Side-chain preferences of a minibinder against a Marmotini C-type lectin domain

The site on this C-type lectin domain-containing protein from Marmotini posed the problem of binding a largely polar surface. Its loops and strands presented charges of both signs among small side chains, and any polar group buried there would have to give up its contact with water. All statements about binding below come from computed structures and outcomes, with nothing measured.

The target sequence was: MQFISYYTYRAQFFKSLIAHEVFSHHLCLIHVLRVMLSNSFHNPSYPLASSLPLPSITLKFLHYFQAHPILLAIMRKVWSCCPKNWKSFSSSCYFFSTDAKSWNSSQENCSRMEAHLVVINSKEEQDFLTQNMDKTAAYFVGLSDPEGHGHWQWVDQTPYNQSATFWHPGDPSHSEERCVIVNHRPTSLKWGWNDILCKNHQGSVCEMMNFYL

The starting minibinder, of 94 residues, was: MSVTISLESRDGNKLTLKLTSSDPDVTVPATIYWKDKDTGEDKSVPVEIKGGTEKVTVTVPVKPGEISRFQVEYKDNDGKIKEGFLQFKVKKSQ

This is the structural model for those sequences.
């Protein structure tokens, strides 16, 4: 009762997020309500709301699904809740933009959306990204070499992993080119990383962590 | 050395593209690539940039409100493959 009333109380915020698919979109609504709770919403009419962080809500759902083995199996599947016009992969949400900006402006734009320039951790992630890119555009990613010494750094401090790099042949090649794009080369018919000037204006990909129960 | 690509002029579907090389003393072989939006076909035109600047006229359907994109590919003085990018959008009549 109180749980449902709390969600209804904020329903006008979630009109565009209400989904017709019963099960998968219900968890997306819970995720959005968690963000609202984390933004210091406090309502004295719901004394448990200020003390009802995500674990208490999650515990009630766990008890419900533990009593229903088939529903528990469905619930164990990782599923995503991403903002409108963002694409889901694994545990992340991605926003692809061809609006041309410098690397710094692209990172600032991602930050305004509570995201960051994409961090590429695997071949599977690289493949997902390129499947969603326009072959005629180039996209900044969250990799840079700020000092120009070949010390590539991800924006989220993920260690640079030599076994998960996707450079075009011959790249990186210039110390003045301290930022990284993903693009498709017409001559090789391959996607890859290219070092370019950070001031060049390119598209970008933003990434944020997907919220799961 | 670098090559830039820009839109010099447009007359409907006829685009005059300008390639500018930072080294006018070297003839730079380059290729301009784009996608035909109506057929999905990949298109290209080879260009030699002589004297630092070259112009190429191509016929490309330009749809208002849609982004048109071109890529130039060339090799720099060190043999590295490099790309230049051009995009623009013609505003809708609204």

Much of the starting interface ran along one binder strand, from K80 to Q87, with further contacts from R69, Q71, E73 and D76 on the preceding strand. Each design was made from the running best and compared with it.

The first design combined Y33→H, K35→R and F85→T, and predicted binding was reduced. Binder Y33 had rested against target P186, K35 had lain near the like charge of target K135, and F85 had covered target A138, I181 and Q202. The mutant could not be placed reliably on the target. Loss of aromatic surface may have contributed, but no single mutation could be blamed, and none was kept.

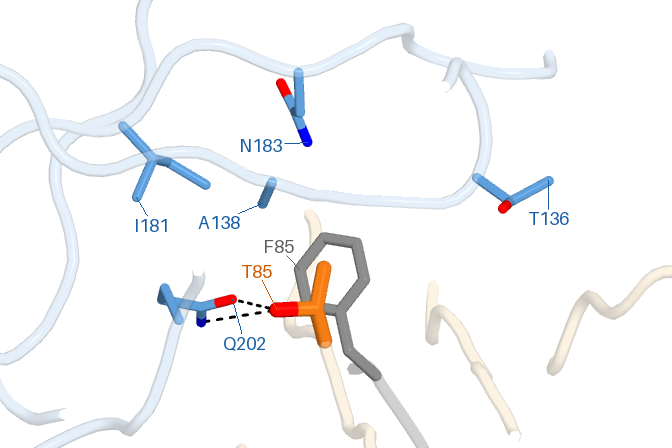
F85→T, with the old side chain in gray, the new one in orange, and target T136, A138, I181, N183 and Q202 in blue. Here and below, any dashes link polar atoms that lie close in one sampled model; the discussion ignores those that don't recur across predictions.

The next design, K80→H, ranked higher. The lysine had formed salt bridges with target D171, E177 and D195, hydrogen-bonded to S173 and lain against S173 and H174. Histidine gave up the salt bridges and settled against G170 and S173. Elsewhere, binder K35 reached target T136, and binder K82 gained a hydrogen bond to the backbone of target D195. A compact ring may have fitted this loop better than a flexible charged chain, whose exposed salt bridges would compete with water. This design became the running best.

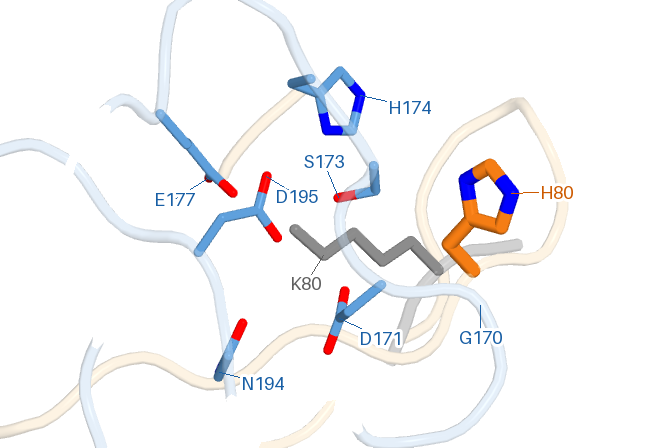
K80→H beside target G170, D171, S173, H174, E177 and D195.

F85→Y was predicted to boost binding. Phenylalanine had contacted target A138, I181, N183 and Q202, whereas tyrosine lay along T136, A137 and A138 and hydrogen-bonded to N183. Binder Q71 and E83 gained hydrogen bonds to the target H184 backbone and N183, respectively, although K35, R69 and H80 lost some packing. The added hydroxyl probably let the ring satisfy a polar neighbor while still covering small side chains. Y85 was carried forward.

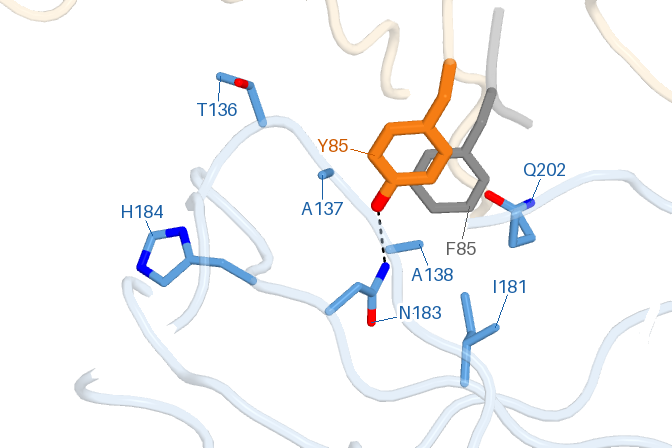
F85→Y with target T136, A137, A138, I181, N183 and Q202.

With Q71→I, predicted binding was unchanged. Isoleucine could not make the glutamine's hydrogen bond to the target H184 backbone, but it kept contact with P186 and added T136. The salt bridge between binder D42 and target K135 also disappeared. New nonpolar contact may have offset the polar losses, and the running best retained Q71.

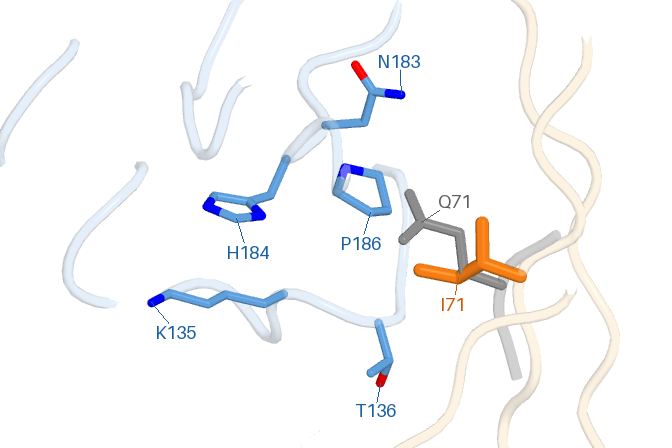
Q71→I near target K135, T136, H184 and P186.

The predicted effect of Q87→L was strongly negative. The glutamine amide had hydrogen-bonded to the backbone of target T98, while leucine only grazed that residue. Leucine is similar in size but has no polar side-chain group, so this position appeared to need a partner for the target backbone. Q87 was retained.

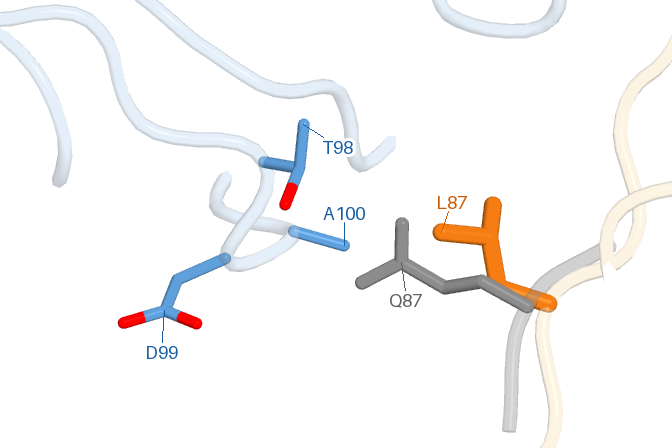
Q87→L next to target T98, D99 and A100.

H80→Y ranked about level with the running best. Histidine, which now rested on target S173 and H174, was replaced by a larger ring that also reached G170. The loop seemed to accept either aromatic side chain without rewarding the extra size, and H80 stayed.

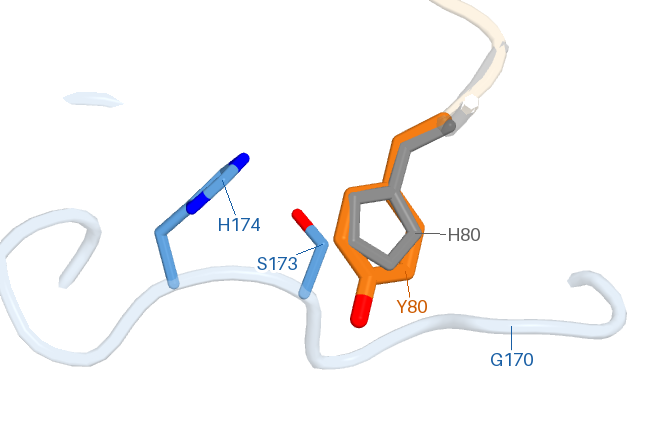
H80→Y against target G170, S173 and H174.

Predicted binding was essentially the same after E83→D. The shorter acid kept the salt bridge with target R185 and the hydrogen bond to N183, but lost the hydrogen bond to N194 and its packing against R185. Binder E73 moved into contact with R185, perhaps compensating. The mutation was not adopted.

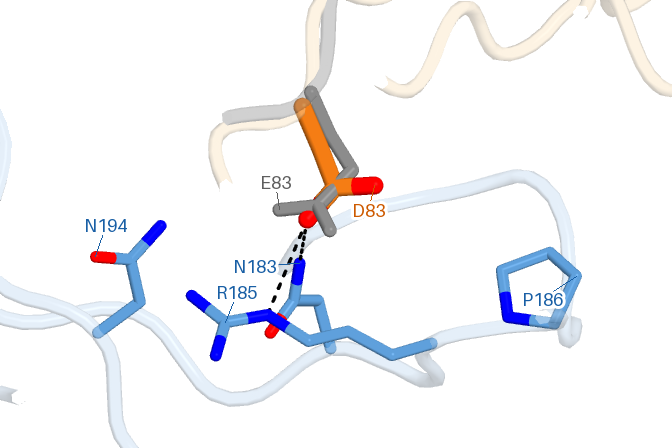
E83→D among target N183, R185 and N194.

The following design carried K35→I, Q71→I and E83→S, and predicted binding was improved. Binder K35 had lacked a stable contact, whereas I35 lay against target K135 and T136. I71 also met T136, giving up the glutamine's contacts with H184 and P186. S83 only brushed N183, so the glutamate's hydrogen bonds and its salt bridge with R185 were lost. Meanwhile, binder K82 gained hydrogen bonds to target N194 and the D195 backbone, and H80 regained G170.

The isoleucines plausibly formed a nonpolar patch against the methyl group of target T136 and the hydrocarbon stem of K135, while removing a positive charge from that neighborhood. However, Q71→I had been neutral alone and the other mutations had not been tested singly, so the gain belonged to the combination. All three entered the running best.

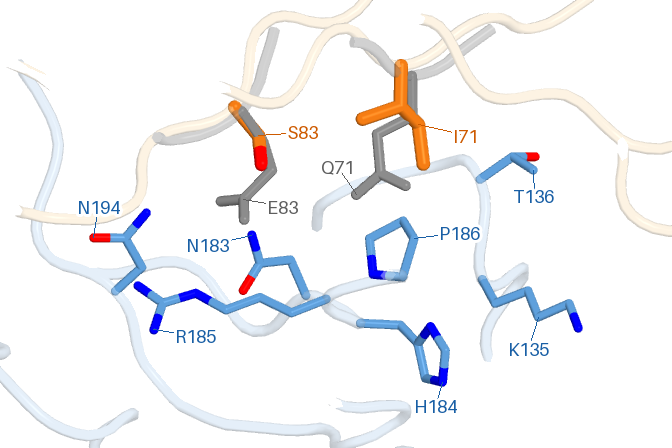
Q71→I and E83→S with target K135, T136, N183, H184, R185, P186 and N194.

H80→N was predicted to diminish binding. Histidine had covered target G170 and S173, and asparagine reached only S173. Together with the lysine and tyrosine results, this suggested that the loop preferred the broad face of a ring to a small amide or a long charged chain. H80 remained in place.

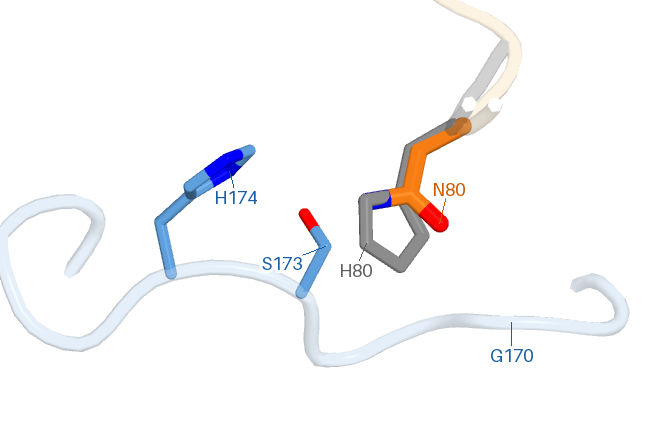
H80→N alongside target G170, S173 and H174.

The I35→A design ranked lower. Isoleucine had leaned on target K135 and T136, but alanine held no lasting contact with the target. Nonpolar character alone was apparently insufficient without the bulk to span the gap. I35 was kept.

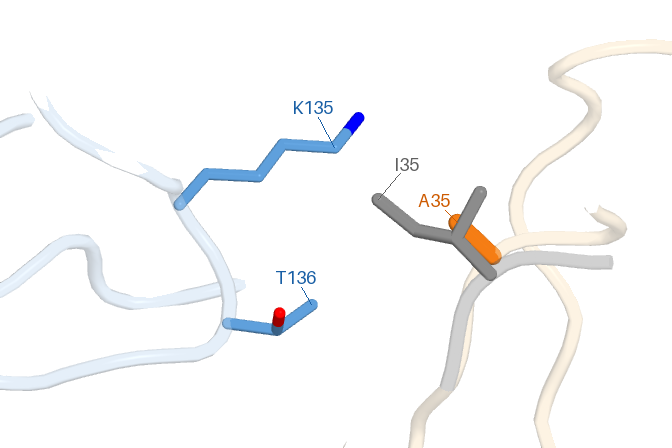
I35→A facing target K135 and T136.

For S2→Q, the predicted effect was neutral. The serine, in a loop at the start of the binder, had made no persistent contact, and glutamine merely skimmed target L197 and N200. Binder D78 gained contact with target H174 as H80 lost G170. These marginal changes seemed to matter little, and S2 stayed.

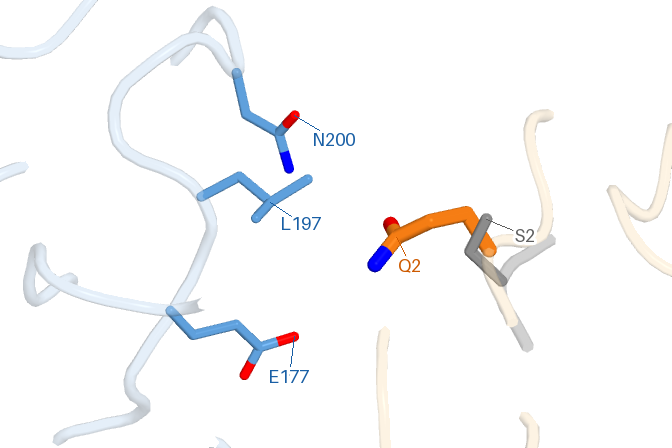
S2→Q near target E177, L197 and N200.

Y33→F left predicted binding unchanged. Both rings rested on target P186, and phenylalanine also touched T187. Aromatic rings commonly stack well against proline, and the tyrosine hydroxyl appeared dispensable here. The running best kept Y33.

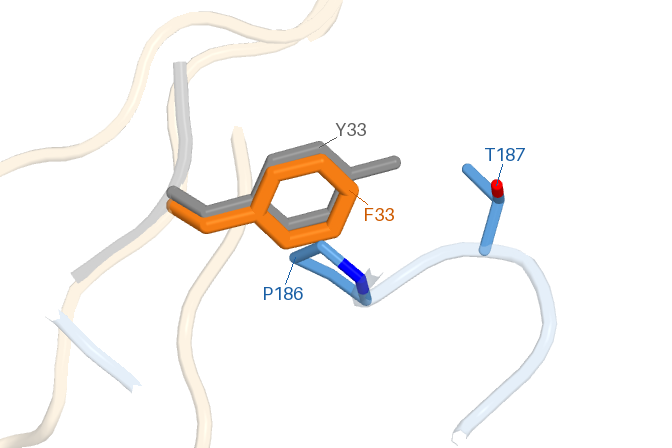
Y33→F beside target P186 and T187.

A design combining S2→Q, Y33→F and K37→A ranked neither higher nor lower. Q2 and F33 repeated the contacts they had made separately, while binder position 37, in a loop, did not engage the target steadily as lysine or alanine. There was no sign that these mutations reinforced one another, and none was carried forward.

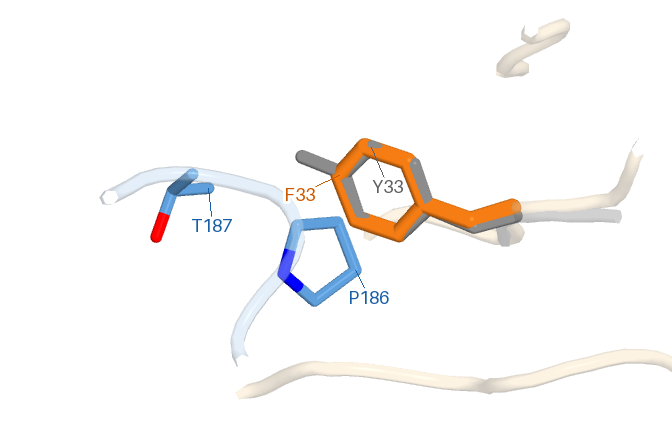
Y33→F in the combined design, with target P186 and T187.

D42→E was predicted to diminish binding sharply. The aspartate had formed a salt bridge with target K135, but with glutamate no dependable binding arrangement emerged. Since the charge was conserved, the extra methylene may have been poorly accommodated. The contacts did not explain the size of the effect, as the same salt bridge had vanished without penalty in the Q71→I design. D42 was retained.

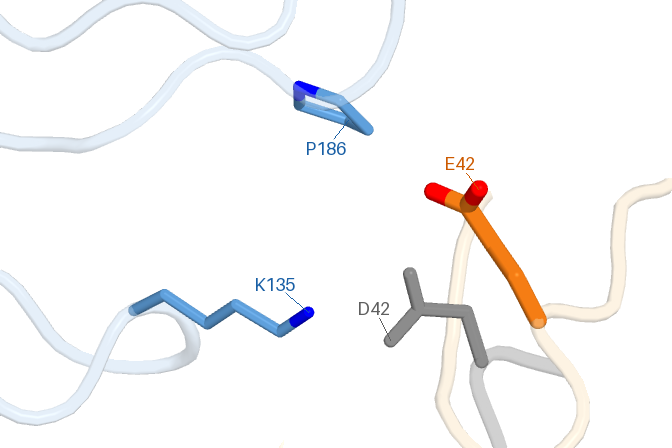
D42→E near target K135 and P186.

After D38→E, predicted binding was about the same. Neither acid at this binder loop position made a stable target contact, which probably explained why the extra length was tolerated. Binder H80 lost its contact with target G170 at no evident cost. The mutation was not kept.

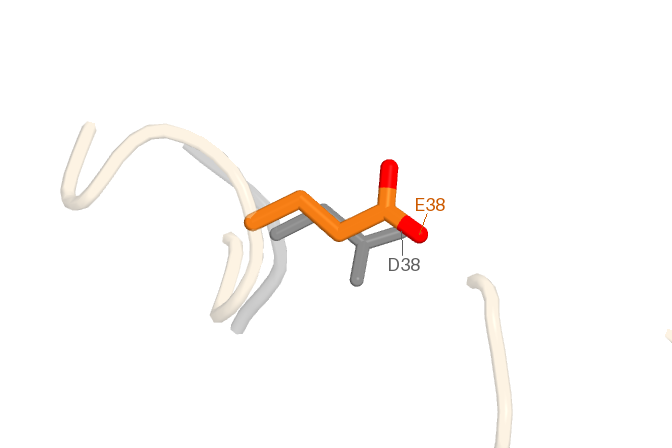
D38→E, with no target residue close enough to be drawn.

S9→K had no appreciable predicted effect. This position on the binder's first strand made no sustained target contact with either side chain, although binder D78 again met target H174. The added charge seemed too remote to matter, and the running best stood.

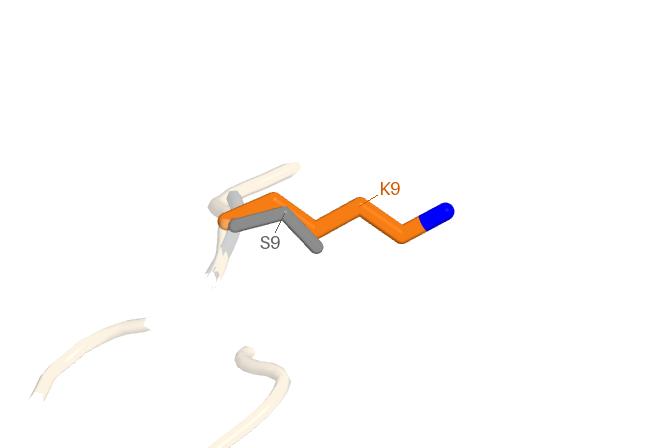
S9→K, with no target residue near enough to be shown.

The best design overall carried K35→I, Q71→I, K80→H, E83→S and F85→Y. It ranked far higher than the starting design, and its interface was predicted with confidence.

Its sequence was: MSVTISLESRDGNKLTLKLTSSDPDVTVPATIYWIDKDTGEDKSVPVEIKGGTEKVTVTVPVKPGEISRFIVEYKDNDGHIKSGYLQFKVKKSQ

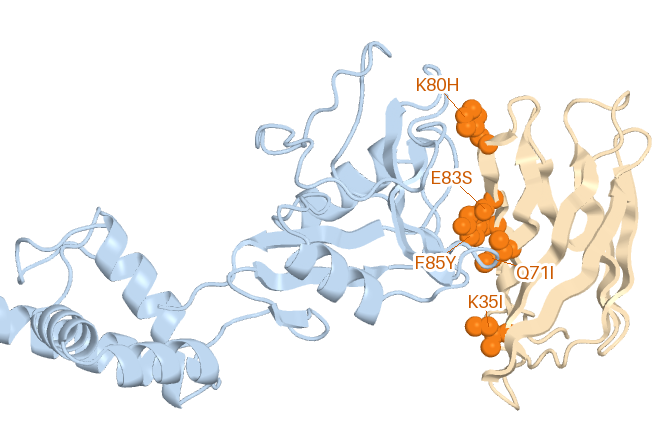
The whole final complex, with the target in pale blue, the binder in pale orange and the side chains that differ from the start as orange spheres.

For this target, the predictions favored rings and branched nonpolar side chains against the loops, held in place by specific polar contacts. Binder position 85 did best with tyrosine, which covered target T136 to A138 and hydrogen-bonded to N183. Position 80 suited histidine or tyrosine against the target loop around S173, and position 33 accepted tyrosine or phenylalanine over P186. Isoleucine at 35 supplied bulk against target K135 and T136, in a design that also had isoleucine at 71 and serine at 83. Glutamine at 87, bonding to the target T98 backbone, and aspartate at 42, opposite target K135, were the side chains whose replacement was most costly.

Other modelled contacts were never tested by mutation: binder R69 with target T98, D134 and T136, E73 with T187, D76 with H174, I81 with R185, and K82 with S173, E177, N194 and D195. The predictions argued against leucine at binder position 87, glutamate at 42, alanine at 35, and lysine or asparagine at 80, and they offered no gain from the mutations tried at the outlying positions 2, 9, 37 and 38.